Target, an SDR family NAD(P)-dependent oxidoreductase from Thomasclavelia spiroformis (possibly just one domain): MEKDVVVLIGAGSIGVACARRIATGKHLIIGDINLKAAKKVEEDLYNAGFETSSIQVDLASRESILNVVKEALKYGNIKNVINAAGVSPSQAPIKKY

Starting minibinder, 91 residues: MLTAQERYIAILKKHGATVDYPPPFIAPEGMSPEERKRFIERIYANLVDFLLEAEKQGLKPVIYVAIDPTKPEDEQREKYLRQVDELLAKQ

Backbone model:
């Protein structure tokens, strides 16, 4: 285990922009339910000089999300997570306890 | 008793995220209200399990992005990039 790992869940433009700031010198795992979308982002970032890999992530499948942990362990330890999955406008604001 | 959503949000906040809205997961079409609730709850529970596993590896910080498609993308992008810069400065 040799590197810090950044996990991006959700390969949308804002999540990717955050990842570009965090992932310098680290390994970036790009996760999305649409593997083609994740691979396109992986290719773009590889061409920009980042170290990346991609993985399909189905958040409704516990096995799928734990496979992200397995993928990360190939490179090092997870130090940062960018949770960028989903879209918010149809949900109520978070209620307080 | 915290729901899975509340647990997920708590872990996000523990690791430095600003959470203004719940994660905006959309269940597949054709589900009853009860099926949608269980589907969404399962997603939150899975994310909790993932973040707990990442905590064992020294997780910090976490960035939470909830995109509102009814608002300008440029403003939201700048907000989240500023949050990233602030969190990195604290490391």
């Amino acid at each position: 285990m040799e590197k810090d790992v950044v996990v991006l869940i959700g390969a949308g433009s804002i999540g990717v922009a955050c990842a570009r700031r965090i992932a310098t010198g680290k390994h970036l795992i790009i996760g999305d339910i649409n593997l083609k979308a994740a691979k396109k982002v992986e290719e773009d970032l590889y061409n920009a000089g980042f170290e990346t890999s991609s993985i399909q992530v189905d958040l409704a499948s516990r096995e799928s999300i734990l496979n992200v942990v397995k993928e990360a362990l190939k490179y090092g330890n997870i130090k940062n997570v960018i949770n960028a999955a989903g879209v918010s406008p149809s949900q109520a604001p978070i209620k307080k306890y | 008793m915290l729901t899975a959503q509340e647990r997920y949000i708590a872990i996000l906040k523990k690791h430095g995220a600003t959470v203004d809205y719940p994660p905006p997961f959309i269940a597949p079409e054709g589900m009853s209200p009860e099926e949608r609730k269980r589907f969404i709850e399962r997603i939150y529970a899975n994310l909790v399990d993932f973040l707990l596993e990442a905590e064992k590896q020294g997780l910090k910080p976490v960035i939470y992005v909830a995109i509102d498609p009814t608002k300008p993308e440029d403003e939201q992008r700048e907000k989240y990039l500023r949050q990233v810069d602030e969190l990195l400065a604290k490391q």

The site had three main parts. The target's strand around Val81 to Asn83 paired with a binder strand. A largely hydrophobic patch including the target's Leu59, Ile65, Val69 and Ile78 held the binder's second helix, and the target helix running from Ser13 to Ile22 met the binder's third. All structures and binding effects here were computed, not measured.

Each mutant was built on the best design so far, the incumbent, and compared with it. Swapped residues always belong to the binder, and the residues they touch to the target.

The first mutant combined Tyr80→Arg and Leu81→Gln in the third helix, where the tyrosine had rested on the target's Ile14 and the leucine on Ala17, Cys18 and Arg21. Predicted affinity stayed level with the starting design, which remained the incumbent. Arginine still reached Ile14, and glutamine kept Ala17 and Arg21 but lost Cys18. Their methylene groups may have replaced enough of the old hydrophobic surface.

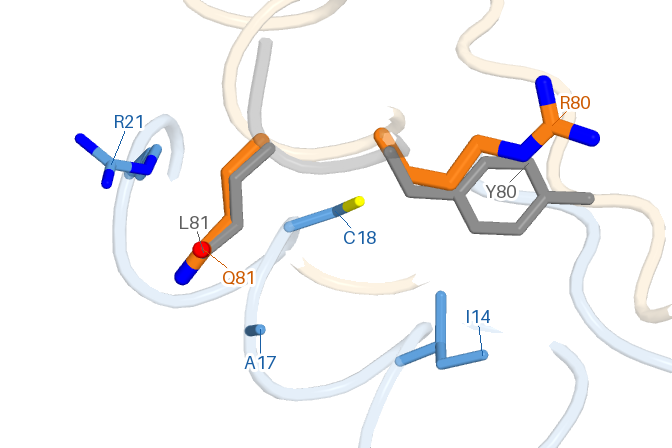
Leu81→Gln and Tyr80→Arg beside the target's Ile14, Ala17, Cys18 and Arg21, with old side chains gray, new ones orange and target residues blue. In every panel, a dashed line is a polar contact in that particular model; some don't hold up in repeat predictions, and the text doesn't count them.

Next came Ile9→Leu and Gln76→Lys. Ile9 had no lasting contact with the target, and Gln76 only grazed Ile14. In terms of predicted binding, the pair was neither a gain nor a loss. Lysine settled against Ile14 while the binder's Arg77 came away from it, so one contact seemingly replaced another.

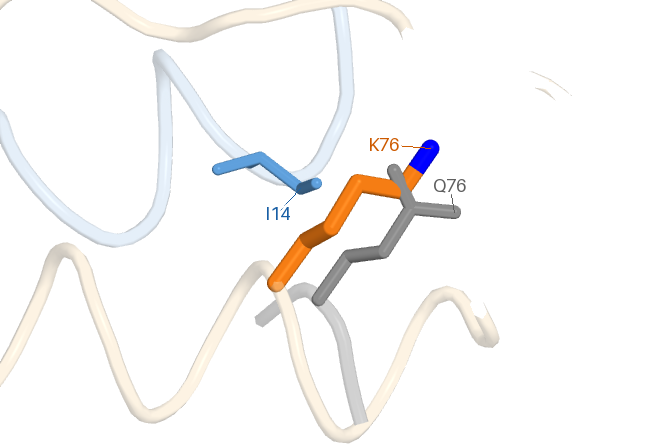
Gln76→Lys next to the target's Ile14.

Ile63→Tyr was paired with Gln91→Glu. Ile63, in the binder's strand, had made backbone hydrogen bonds to the target's Val81 and Asn83 and leaned on Ile82, while the terminal Gln91 brushed Asn80. There was reason to expect stronger binding, and this mutant became the incumbent. Tyrosine kept those contacts and added Ile22 and Asn80, and glutamate lay loosely by Lys26 and Asn80. Either the ring's reach or a negative charge near a lysine could have helped.

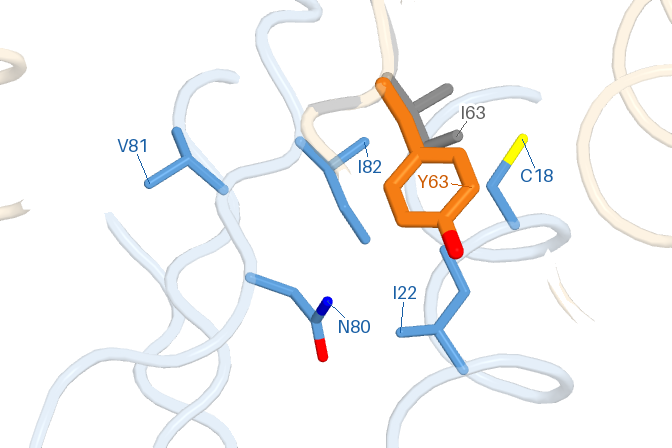
Ile63→Tyr among the target's Ile22, Asn80, Val81 and Ile82.

Asn46→Gln lengthened a second-helix side chain that had hydrogen-bonded to the backbone of the target's Leu59 and touched Arg62. Predicted affinity fell. Glutamine touched both residues but lost the hydrogen bond, probably because the extra methylene put its amide out of position.

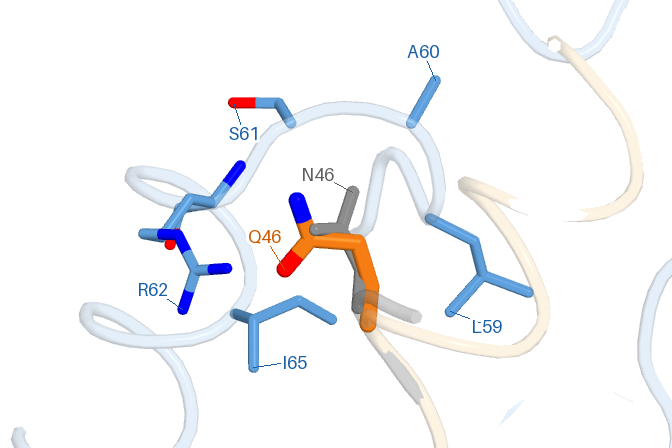
Asn46→Gln beside the target's Leu59, Ala60 and Arg62.

Pro61→Gly changed the start of the binder's strand, where proline's backbone had hydrogen-bonded to the target's Asn80. In terms of modelled binding this was an improvement, and it was carried forward. Glycine made backbone-to-backbone hydrogen bonds with Lys79 and Val81. Proline lacks an amide hydrogen and restricts the backbone, so removing it plausibly let the strands pair more fully.

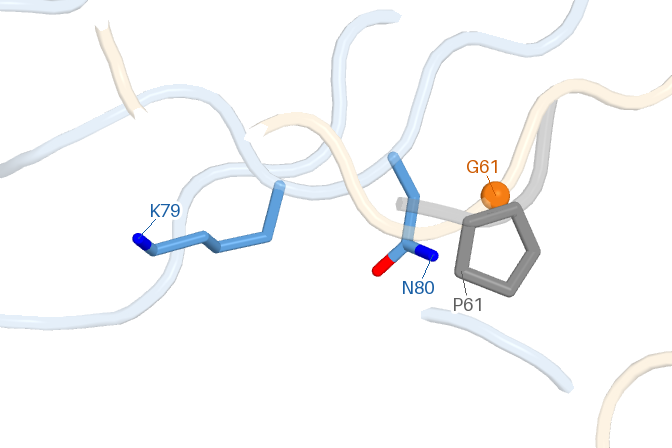
Pro61→Gly opposite the target's Lys79 and Asn80.

Tyr8→Thr and Tyr63→His went in together. Tyr8, in the first helix, had hydrogen-bonded to the target's Asn83, and Tyr63 had lain against Ile22, Asn80 and Ile82. Binding was expected to be much weaker. Threonine no longer reached the target, histidine kept the strand pairing but lost Asn80, and the binder's Glu73 lost its hydrogen bond to Ser13. Shortening residue 8 and putting a more polar ring beside isoleucines could both have been costly.

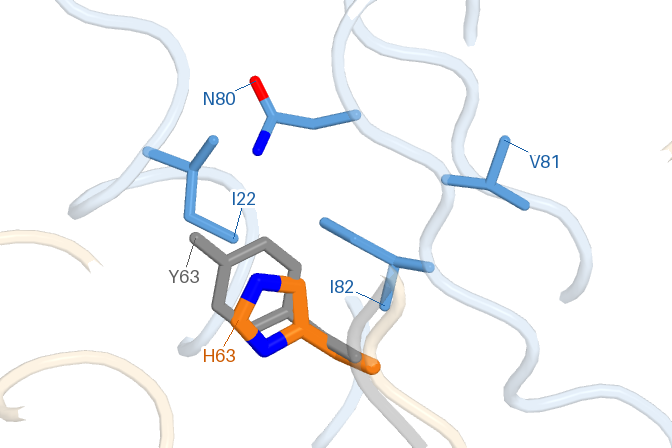
Tyr63→His with the target's Ile22, Asn80, Val81 and Ile82.

Tyr63→Lys then replaced that same tyrosine alone, removing the ring from the target's Ile22, Asn80 and Ile82. Computed affinity dropped relative to the incumbent. Lysine preserved the strand pairing, but its side chain touched only Ile82. A flexible, charged residue was probably a poor match for this hydrophobic spot.

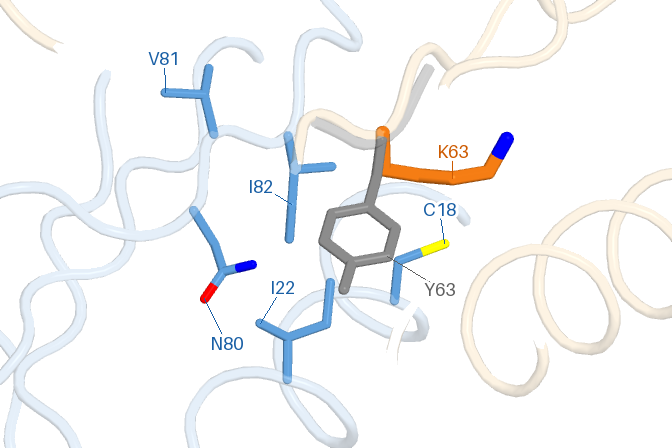
Tyr63→Lys near the target's Ile22, Asn80 and Ile82.

Ile26→Leu altered a loop residue with no consistent hold on the target. For predicted binding, it was neither a step forward nor a step back. Leucine skimmed the target's Val87 and Gln91, apparently too lightly to matter.

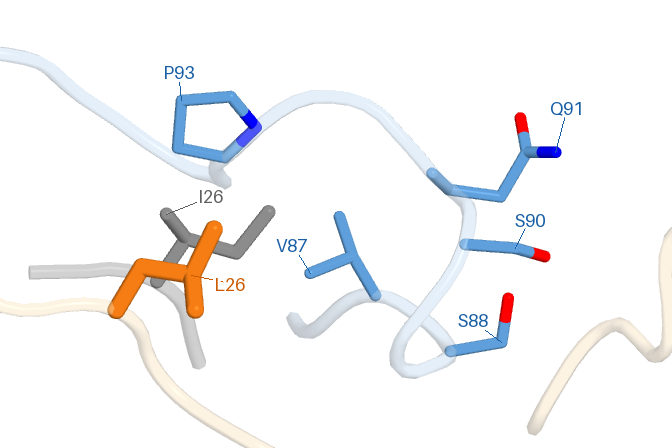
Ile26→Leu near the target's Val87, Ser88 and Gln91.

Phe25→Tyr added a hydroxyl to the neighboring ring, which sat on the target's Leu59, Ala85 and Gly86. The modelling gave no reason to expect stronger or weaker binding. Tyrosine retained those contacts and hydrogen-bonded to Asn83. A hydroxyl must give up water to form such a bond, which may have cancelled the benefit.

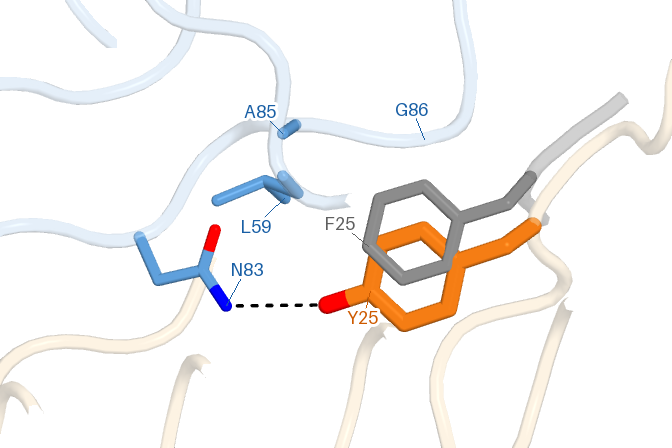
Phe25→Tyr among the target's Leu59, Asn83, Ala85 and Gly86.

Pro24→Leu came with Asp49→Ile. The loop proline had lain against the target's Gly86 and Val87, and the aspartate had formed a salt bridge with Arg62. Predicted affinity held level. Leucine gained a backbone hydrogen bond with Val87 and reached Pro89, while isoleucine touched Arg62 without the charge pairing. A gain may have offset a loss, or neither mattered much.

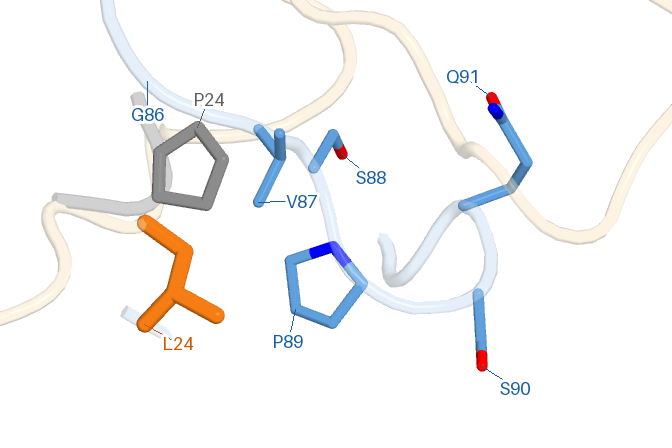
Pro24→Leu along the target's Gly86, Val87 and Pro89.

Tyr8→Phe and Pro22→Ala removed the hydroxyl bonded to the target's Asn83 and a loop proline that had no regular partner. In terms of computed binding, the mutant was no better or worse than the incumbent. Phenylalanine rested against Asn83, and alanine stayed clear of the target. That hydrogen bond thus looked dispensable, at least with the ring still present.

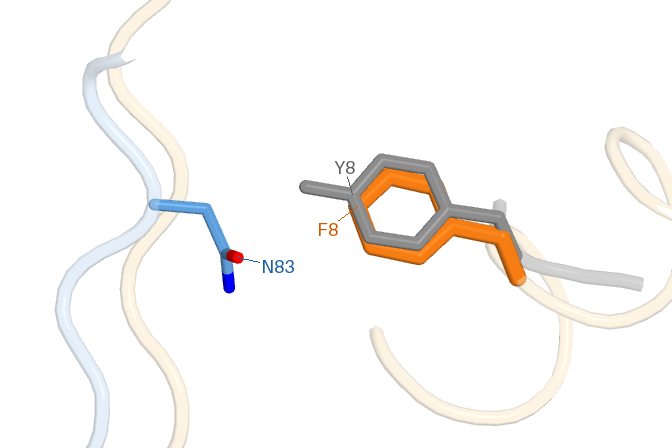
Tyr8→Phe beside the target's Asn83.

Asp20→Trp and Asn46→Trp introduced two large rings. Asp20 had not engaged the target, whereas Asn46 held the hydrogen bond to Leu59's backbone. There was reason to expect weaker binding. Trp20 only brushed Tyr97, and Trp46 spread over Ala60, Ser61, Arg62 and Ile65 without that bond. The binder's Leu47 also lost Leu59, and its Phe50 lost Ile9. This fitted the glutamine result at position 46, although Trp20 could have contributed.

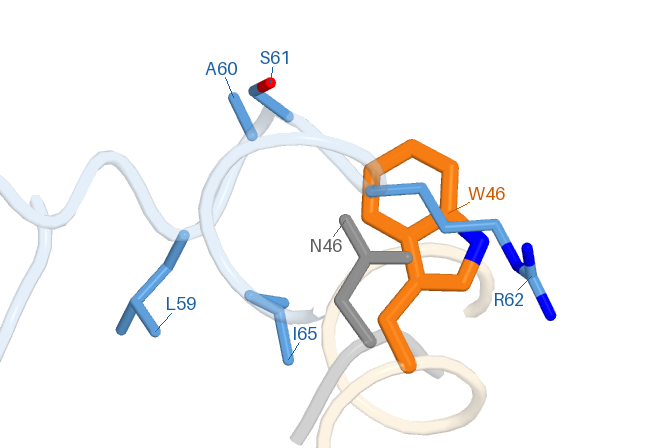
Asn46→Trp against the target's Leu59, Ala60, Ser61, Arg62 and Ile65.

Lys13→Arg exchanged one positive residue for another at a first-helix position that had stayed off the target. Predicted affinity was essentially unchanged. Arginine made only glancing contact with Ile94 and Tyr97, likely too peripheral to count.

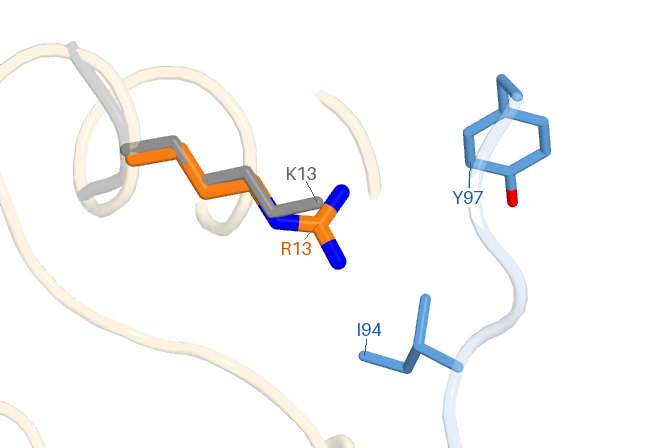
Lys13→Arg near the target's Ile94 and Tyr97.

Ala54→Ile was combined with Leu81→Met. The alanine had touched the target's Ile78, and the leucine Ala17, Cys18 and Arg21. In terms of predicted binding, this was a step backward. Methionine kept leucine's partners, and isoleucine added Val69 and Val81, but the binder's Phe50 lost Val7 and Ile78 and its Leu51 lost Val81. Extra bulk at 54 may have pried its neighbors away, though neither swap was tested alone.

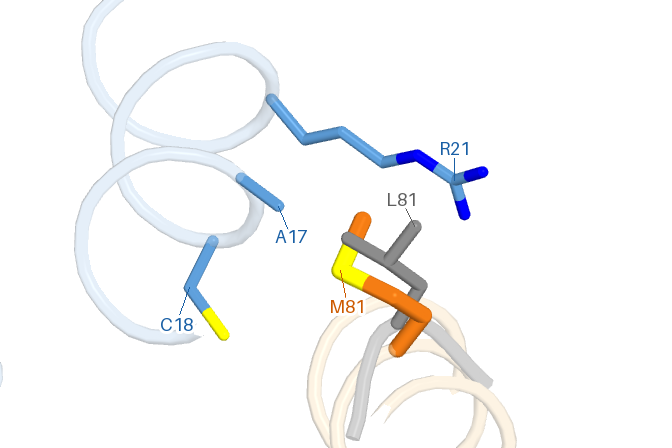
Leu81→Met beside the target's Ala17, Cys18 and Arg21.

Tyr63→Ile restored the original residue, now alongside Gly61 and Glu91, in place of the ring touching the target's Ile22, Asn80 and Ile82. Binding was expected to be stronger, and this became the incumbent. Isoleucine kept the strand pairing and touched only Ile82 with its side chain, while the binder's Leu59 and Val62 closed onto the target's Val81. A β-branched hydrophobe suits a strand and may have let this one seat better. In hindsight, the earlier gain may have come from Glu91, though tyrosine could have behaved differently with Pro61 present.

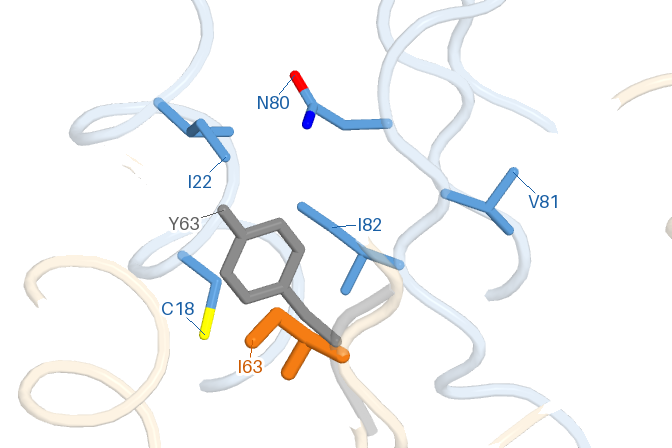
Tyr63→Ile among the target's Ile22, Asn80, Val81 and Ile82.

Glu29→Pro changed a loop position lying away from the target. Modelled affinity stayed where it was. Proline found no partner either, and the binder's Pro24 lost contact with Gly86 at no evident cost.

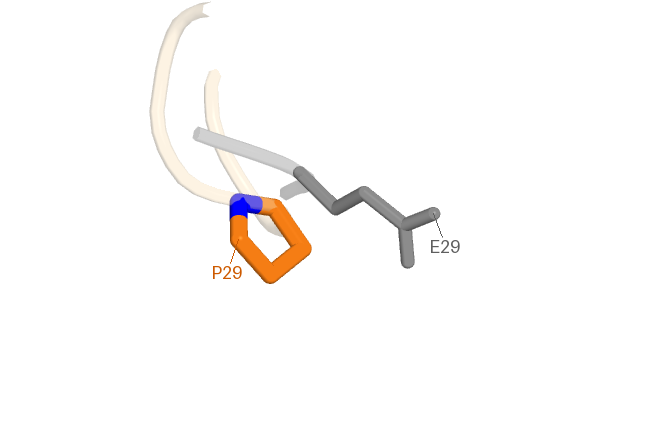
Glu29→Pro, with no target residue close enough to be drawn.

Ile63→Phe put a ring without a hydroxyl where isoleucine had leaned on the target's Ile82. For computed binding, it was a step down from the incumbent. Phenylalanine kept the pairing and reached Ile22, but the binder's Leu87 lost Ile22, its Leu59 lost Val81 and its Arg77 lost Ala17. The ring seemed to gain contact at the expense of other residues.

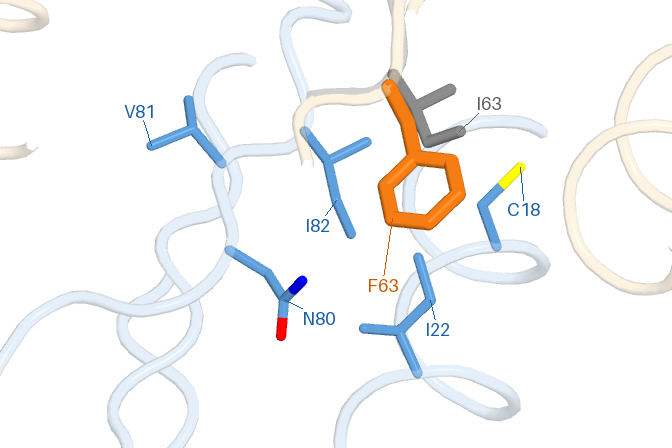
Ile63→Phe near the target's Ile22, Val81 and Ile82.

Pro69→Asn replaced a loop residue that had rested on the target's Pro89. Binding was expected to be neither stronger nor weaker. Asparagine only grazed Ser88 and Pro89, while the binder's Ile26 picked up Val87, suggesting a forgiving edge of the interface.

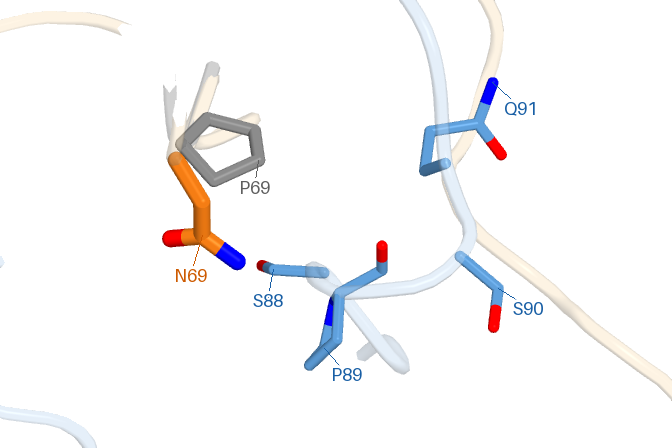
Pro69→Asn beside the target's Ser88 and Pro89.

Leu81→Met was also tried with Val84→Glu. Leu81 had covered the target's Ala17, Cys18 and Arg21, and Val84 had touched Cys18, Arg21 and Ile22. Predicted affinity fell. Glutamate kept valine's partners and formed a salt bridge with Arg21, but methionine retained only Arg21, the binder's Leu87 lost Ile22, and its Arg77 ended up near the like-charged Arg21. The salt bridge probably could not repay the disturbed hydrophobic packing, though the responsibility could not be divided between the swaps.

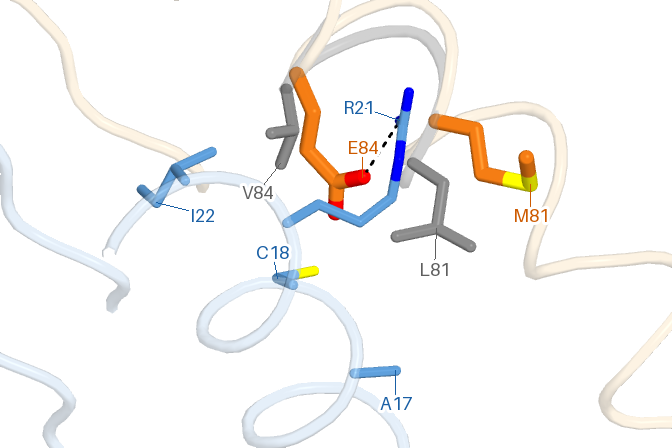
Val84→Glu and Leu81→Met against the target's Ala17, Cys18, Arg21 and Ile22.

The best design overall was therefore the Tyr63→Ile mutant, which differed from the start only by Pro61→Gly and Gln91→Glu. It was predicted to bind far better than the starting design, with a confidently modelled interface in which Glu91 formed salt bridges with the target's Lys26 and Lys79 and a hydrogen bond to Asn80.

Final sequence: MLTAQERYIAILKKHGATVDYPPPFIAPEGMSPEERKRFIERIYANLVDFLLEAEKQGLKGVIYVAIDPTKPEDEQREKYLRQVDELLAKE

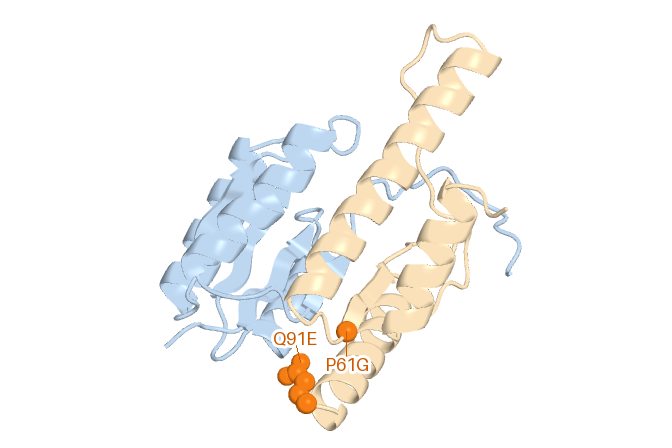
The whole final complex, with the target pale blue, the binder pale orange and side chains that differ from the start as orange spheres.

For this target, the predictions favored a binder strand that paired fully with the target's Lys79 to Asn83. That meant glycine over proline at binder position 61, and isoleucine at 63 over tyrosine, phenylalanine or lysine. An acidic residue at 91, by the target's lysines, probably helped too.

On the binder's second helix, they favored Asn46, whose short amide reached the backbone of the target's Leu59. The best design also kept Phe50 in the hydrophobic patch, with a small Ala54 beside it. On the third helix it kept the nonpolar Leu81 and Val84 against the target's Cys18, Arg21 and Ile22, although glutamine at 81 was tolerated in one pair. At binder position 8, an aromatic ring looked safer than a short side chain.

The swaps tried at peripheral positions mostly made little predicted difference. The things to avoid were a charge at binder position 63, probably also at 84, and larger side chains at 46, 54 or 63, where new contacts tended to come at the cost of existing ones.